Nanobody design against an HTH gntR-type domain-containing protein

Target, a bacterial HTH gntR-type domain-containing protein: MIIELDMSSDIPIYVQLRNQIVKGIGKGELKADEKLPTVRQLAADAGVNTMTVSKAYQILKNEGFIRTDRRLGAFVADNIDMNKDFCEKLEAELELLSAEACITGMDKETFLNMCS

Starting nanobody, numbered sequentially along the chain: EVQLVESGGGLVEAGGSLRLSCVASGLTSRISVMAWFRQVPGQEREFVSHIAVITNVIYYADSVKGRFTISRDNAKNAMYLQMNELKPDDTAVYYCAAVFEGSETLRRPSGWDFWGQGTQVTVSS

Co-folded model of the target and the binder:
Amino acid sequence: MIIELDMSSDIPIYVQLRNQIVKGIGKGELKADEKLPTVRQLAADAGVNTMTVSKAYQILKNEGFIRTDRRLGAFVADNIDMNKDFCEKLEAELELLSAEACITGMDKETFLNMCS
Amino acid sequence: EVQLVESGGGLVEAGGSLRLSCVASGLTSRISVMAWFRQVPGQEREFVSHIAVITNVIYYADSVKGRFTISRDNAKNAMYLQMNELKPDDTAVYYCAAVFEGSETLRRPSGWDFWGQGTQVTVSS
């Protein structure tokens, strides 16, 4: 898995970390029950405060993407079944993105190609 | 103690590409993060990119994002910087750096313990 961060982005680092881990799980680069780096190790390697990484992991845990064990650390969740509610969320987000694309003058074919 | 040797610099036309290499030797098993910095004469060293050895956390300076790609070859103890779409503003001496433990100063020269001698990259217009 590759985690790419951007300090100049308006997106907070903890959101970037959360998004990168979600993408890694979705692409199959992080597998169920796979162990994640410790908060301390990831913070040192990213050059960020440990509270930043801790916040990202807490969000991921609350969303059901990871689980934690007091002795063993953080792991990719082994039971991620979000497909039933996911379609409604996807439709809502795509509606907003397609409206934004239309405002900027993007044609329908170009937008659909970016989605594939 | 860590020794870093850069190579791959040279003269290239604007829009061209170069690939820099940095080979580490010595206590390489202790290296946790490696980086590229660059320096124009009369200016401070500027952060370009870093890569963590185990976690693969990657970071790019804004000025190079989308054009430069950092990578590692663990078997060779090597780090690379693929530089595409080069601009005259990319002209600098490029330095490899390494550190045993990362910190919040990774984007500053003070965050690094070991440095190479540098390799010159010149981009003509």

All structures here were predicted, and every binding outcome was computed from them, not measured.

1. The first candidate carried His50→Met + Asn56→Ile + Gly102→Val. In CDR2, His50 had grazed target Asp45 and Ala46, and Asn56 had hydrogen-bonded backbone to backbone with target Ile3; Gly102 in CDR3 had brushed target Ala44. This variant was predicted to bind far worse than the starting design, which remained the current lead. No reliable pose emerged, and the loss could not be assigned to any one mutation.

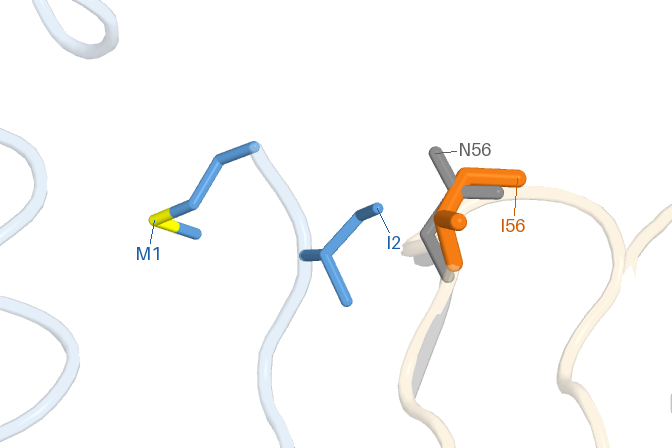
Asn56→Ile laid onto the earlier design's pose near target Met1 and Ile2, with the old side chain gray, the new one orange and target residues blue. Here and below, any dashes link polar atoms that lie close in one sampled model; the description keeps to bonds found in a majority of the models.

2. Next came Ile54→Pro + Ile58→Trp + Leu106→Asn. In CDR2, Ile54 had just reached target Gln41, while Ile58 had rested on target Ile2 and paired its backbone with Ile3 and Leu5. Leu106 in CDR3 had lain against target Gly47. Predicted affinity fell sharply, and the mutations were dropped. The complex could not be modelled with confidence. Proline may have distorted CDR2, or tryptophan crowded the paired strands, but neither was tested alone.

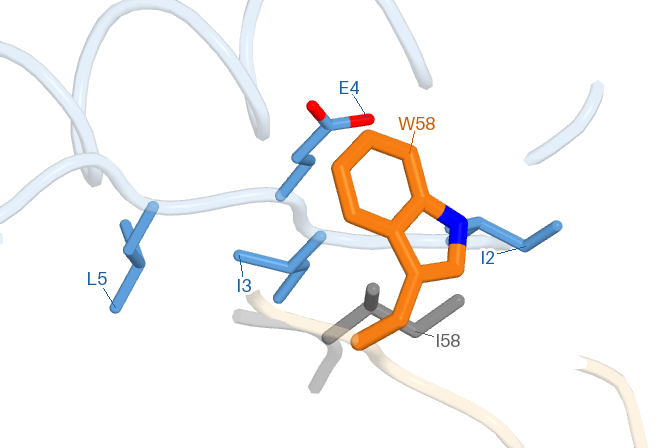
Ile58→Trp laid onto the earlier design's pose beside target Ile2, Ile3, Glu4 and Leu5.

3. Ile54→Arg replaced the CDR2 residue that had only skimmed target Gln41. The mutation appeared to improve predicted binding, and this candidate became the current lead. Arg54 hydrogen-bonded to Gln41. A long side chain with a polar tip probably suited this polar helix surface better than a short hydrocarbon did.

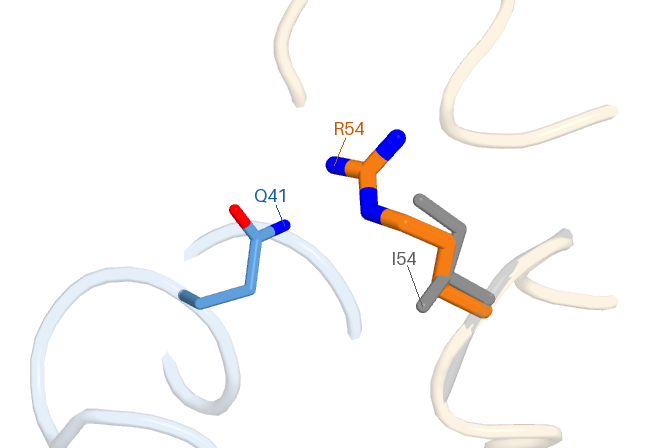
Ile54→Arg with target Gln41.

4. This candidate combined Tyr59→Asn + Gly102→Asp + Ser103→Val. Tyr59 in CDR2 had packed against target Leu5 and Met7. In CDR3, Gly102 and Ser103 had both lightly touched target Ala44, with Ser103 also near Gly47. The variant was a much weaker predicted binder than the current lead and was set aside. It had no dependable pose. Lost hydrophobic contact at position 59 and crowding in CDR3 were both plausible causes.

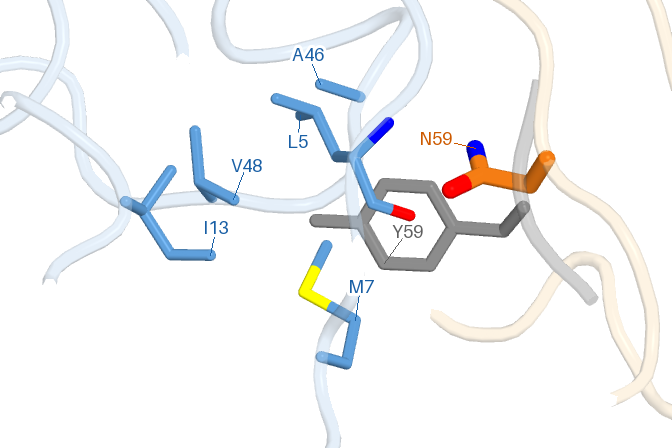
Tyr59→Asn among target Leu5, Met7, Ile13, Ala46 and Val48.

5. Arg107→Leu altered a CDR3 residue that had hydrogen-bonded to the backbone of target Ala46 and Gly47 and leaned on Gly47. Predicted affinity went down, so arginine stayed. Leu107 packed against target Met7 instead. Arginine can donate hydrogen bonds to carbonyls exposed at the end of a helix, and leucine's hydrophobic contact apparently did not make up for losing them.

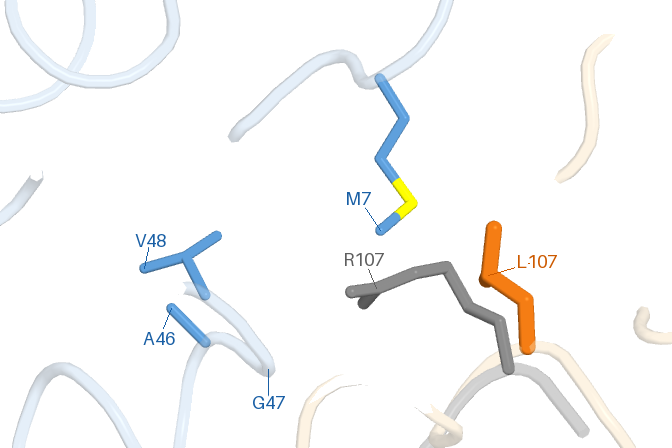
Arg107→Leu with target Met7, Ala46, Gly47 and Val48.

6. Ser32→Asn changed a CDR1 residue that had been in marginal contact with target Asp45. It appeared to have essentially no effect on predicted binding and was not carried forward. Asn32 was just as loosely in touch with Asp45, suggesting that either small polar residue contributed little at this edge of the interface.

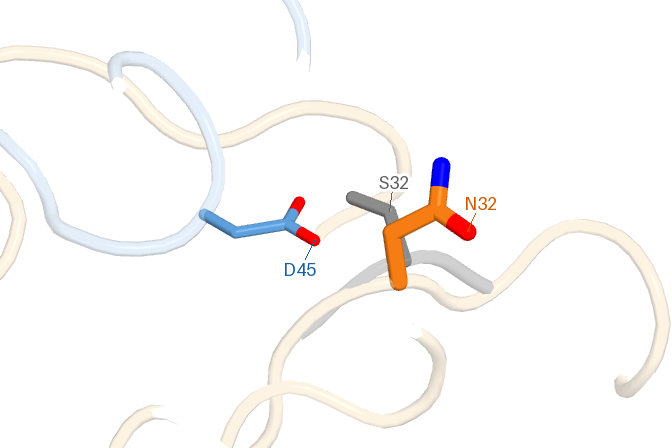
Ser32→Asn near target Asp45.

7. Ala52→Arg was made where CDR2 had sat directly against target Asp45. The variant was predicted to be a far poorer binder than the current lead, and alanine was kept. No credible complex was obtained. Although arginine complements aspartate in charge, a spot filled by a methyl group probably had no room for it.

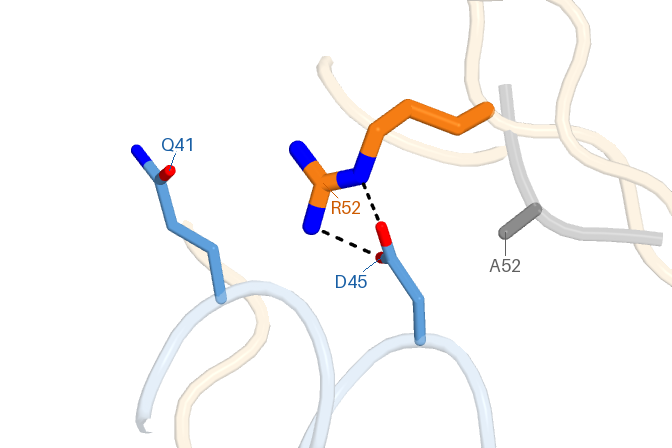
Ala52→Arg with target Gln41 and Asp45.

8. The next candidate carried Thr55→Leu + Ser103→Gly + Asp113→Ala. Thr55 in CDR2 had packed against target Pro37, Leu42 and Asp45 and hydrogen-bonded to Asp45. In CDR3, Ser103 had grazed target Ala44 and Gly47, and Asp113 had made no lasting contact. Predicted affinity went up, and all three mutations entered the current lead. Leu55 packed against target Ile3 and Pro37 and formed a backbone hydrogen bond with Ile3. Gly103 bonded backbone to backbone with target Ala44, while Ala113 stayed off the interface. The binder's Arg54 settled against target Pro37, Gln41 and Asp45, although Ile58 lost its packing on target Ile2, and Glu104 its hydrogen bond to the backbone of target Asn49. Leucine may have suited the hydrophobic patch, and glycine may have let CDR3 approach more closely, but their contributions were not separated.

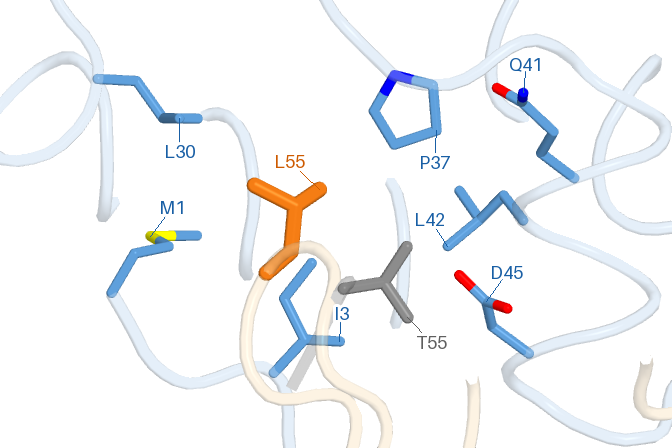
Thr55→Leu among target Met1, Ile3, Leu30, Pro37, Gln41, Leu42 and Asp45.

9. Ala52→Gln + Val57→Arg + Gly102→Phe enlarged three binder residues. Ala52 had rested on target Asp45, Val57 in CDR2 on target Ile3, Leu5 and Ala46, and Gly102 had skimmed target Ala44. The set appeared to impair predicted binding severely and was discarded. The pose was unresolved. Any of the larger side chains could have clashed, and Arg57 would also have brought a charge to a hydrophobic patch.

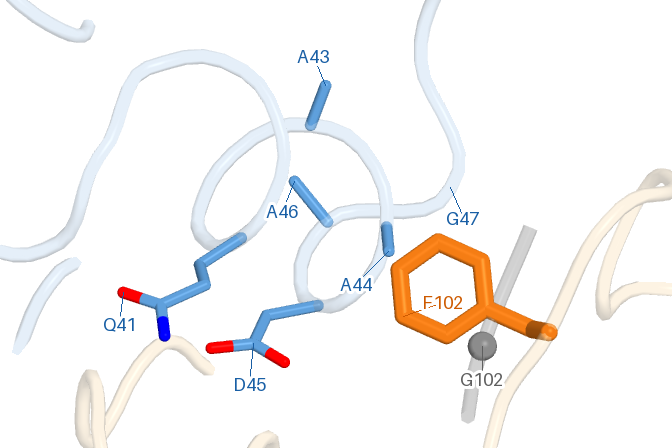
Gly102→Phe laid onto the earlier design's pose near target Gln41 and Ala43 through Gly47.

10. Arg54→Trp exchanged a side chain that by then lay along target Pro37, Gln41 and Asp45 and formed a salt bridge with Asp45. The variant was a worse predicted binder than the current lead, so arginine was retained. Trp54 packed against target Lys35, Leu36, Pro37 and Gln41, and the binder's Glu104 regained its bond to the backbone of target Asn49. Broad aromatic contact was apparently worth less here than the charge pairing with Asp45.

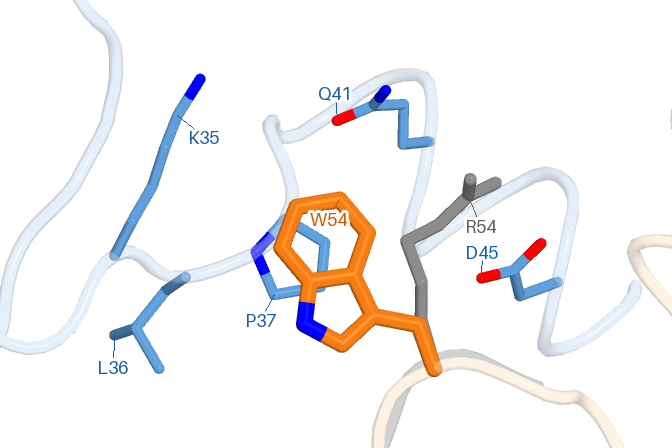
Arg54→Trp with target Lys35, Leu36, Pro37, Gln41 and Asp45.

11. Leu106→Phe put an aromatic ring where CDR3 had packed against target Gly47. Predicted affinity dropped steeply, and the mutation was not kept. Phe106 touched target Ala46 as well as Gly47, but the neighbouring binder residue Arg107 no longer packed on Gly47. The rigid ring may have nudged the loop out of place, though these small contact changes did not explain so large a loss.

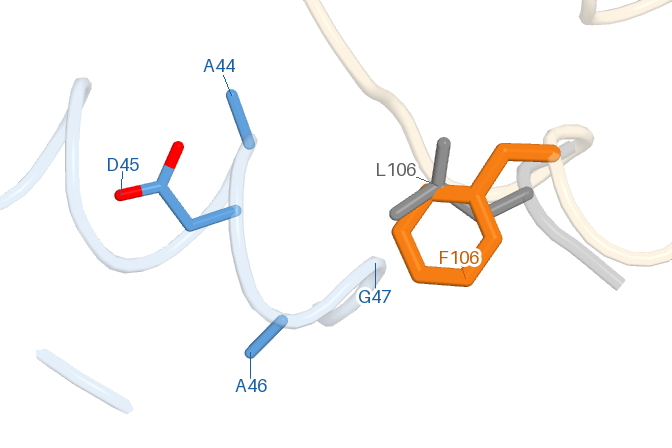
Leu106→Phe beside target Ala44, Asp45, Ala46 and Gly47.

12. This candidate carried Tyr59→Ile + Gly102→Met + Glu104→His. Tyr59 had lain against target Leu5 and Met7, Gly102 had brushed target Ala44, and Glu104 in CDR3 had packed on target Val48 and Asn49. The mutations appeared to weaken predicted binding greatly, leaving the current lead unchanged. No trustworthy pose was found. Every candidate so far that replaced Gly102 had failed in this way, but always with other mutations present.

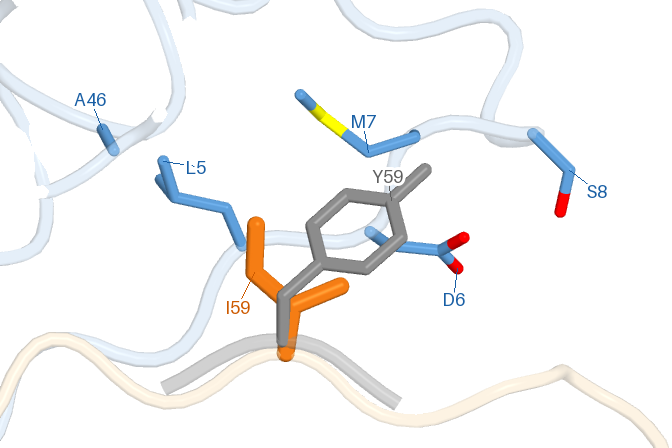
Tyr59→Ile with target Leu5, Asp6, Met7, Ser8 and Ala46.

13. His50→Asn changed a CDR2 residue that had made only faint contact with target Asp45 and Ala46. The variant was predicted to bind much more weakly than the current lead and was dropped. It could not be placed reliably on the target. Histidine's light contacts did not account for this; its ring may have supported the surrounding binder loops.

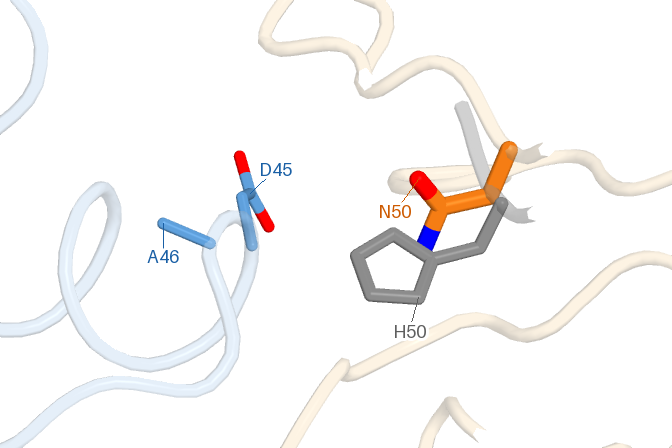
His50→Asn near target Asp45 and Ala46.

14. Tyr59→Val shortened the CDR2 side chain that had packed against target Leu5 and Met7. Predicted affinity rose, and this candidate became the current lead. Val59 kept only the Met7 contact. Elsewhere, the binder's Leu55 gained packing on target Met1 and Arg107 on target Met7, while Val57 lost touch with target Leu5. A compact, strand-favoring residue may have let the target's N-terminal segment settle better. The earlier asparagine and isoleucine variants had carried other mutations, including at Gly102, so they neither supported nor contradicted this.

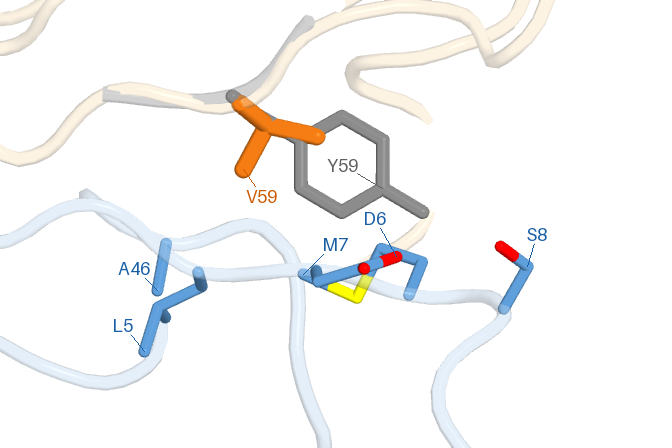
Tyr59→Val with target Leu5, Asp6, Met7, Ser8 and Ala46.

15. Ser32→Lys + Val57→Ile + Gly102→His changed a residue in each CDR. Ser32 had grazed target Asp45, Val57 had packed on target Ala46, and Gly102 had just reached target Ala44. The combination appeared to impair predicted binding heavily and was not adopted. Lys32 made no steady contact, Ile57 packed against target Leu5, Leu42 and Ala46, and His102 lay on target Ala44 and hydrogen-bonded to its backbone. The binder's His50 gained a bond to the backbone of target Asp45, and Ile58 regained target Ile2. However, Gly103 lost its backbone bond to target Ala44, Glu104 its packing on target Asn49, and Leu55 its contact with target Met1. The new contacts may have come at the cost of displacing CDR3, though no single mutation could be blamed.

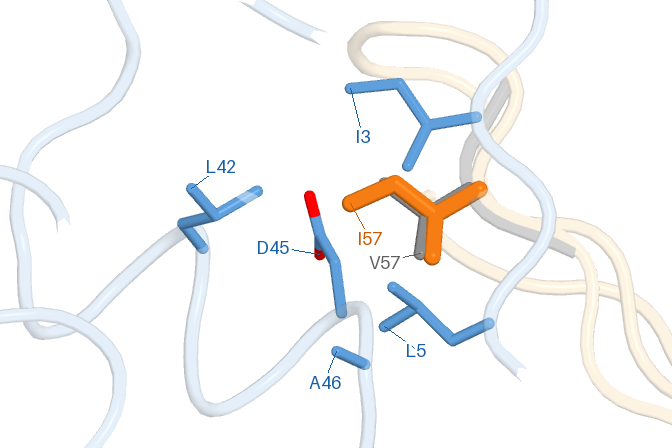
Val57→Ile among target Ile3, Leu5, Leu42, Asp45 and Ala46.

16. Gly102→Phe was tested alone, at the CDR3 position that had lightly touched target Ala44. The variant was a far worse predicted binder than the current lead and was rejected. No convincing pose remained. This mutation was thus sufficient for a large loss, in keeping with every other candidate altered here. The loop probably needed glycine's small size or backbone freedom.

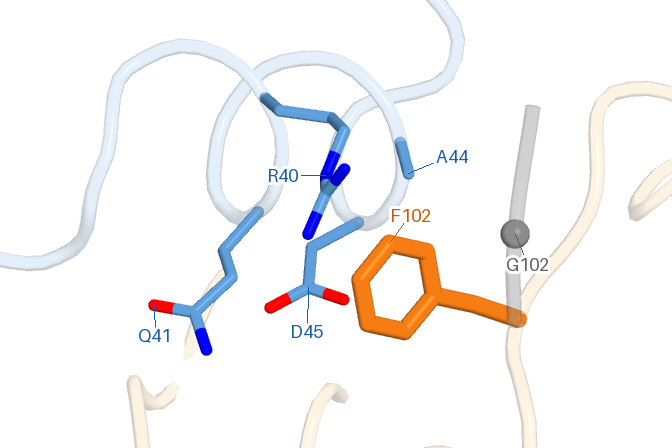
Gly102→Phe near target Arg40, Gln41, Ala44 and Asp45.

The best design was candidate 14, which carried Ile54→Arg + Thr55→Leu + Tyr59→Val + Ser103→Gly + Asp113→Ala. It had a confidently modelled interface and was predicted to bind far better than the starting nanobody.

Final sequence: EVQLVESGGGLVEAGGSLRLSCVASGLTSRISVMAWFRQVPGQEREFVSHIAVRLNVIVYADSVKGRFTISRDNAKNAMYLQMNELKPDDTAVYYCAAVFEGGETLRRPSGWAFWGQGTQVTVSS

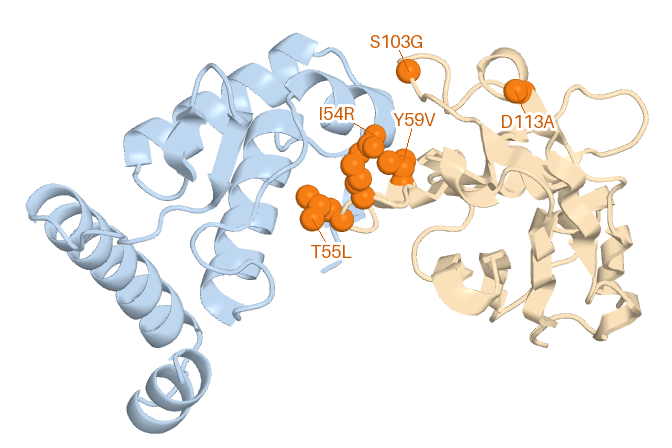
The whole final complex, with the target pale blue, the binder pale orange and side chains that differ from the start as orange spheres.

Overall, the predictions favored a binder that engaged both the target's N-terminal strand and its surface from Pro37 to Asn49. Along the strand, binder residues 55, 56 and 58 made backbone hydrogen bonds to target Ile3, with 58 also bonding to Leu5. Moderately sized hydrophobic side chains suited this region: Leu55 against target Met1, Ile3 and Pro37, Val57 against Ala46, and Val59 against Met7. The framework added contacts that were never varied, with Tyr60 on target Glu4, Asp62 bonded to Ser8, and Lys65 in a salt bridge with Asp6.

Around the target's helix, the predictions favored arginine at binder position 54 to pair with target Asp45, and at 107 to bond with the backbone of target Ala46 and Gly47. They also favored keeping His50, Leu106, and the small Ala52 and Gly102. Gly103 bonded to target Ala44, although it, like Leu55, was only tested alongside other mutations. The changes to avoid were bulk at binder positions 52, 102 and 106, asparagine at 50, and hydrophobic replacements for either arginine. Light contact did not make a position safe to change, and extra contacts did not guarantee better predicted binding.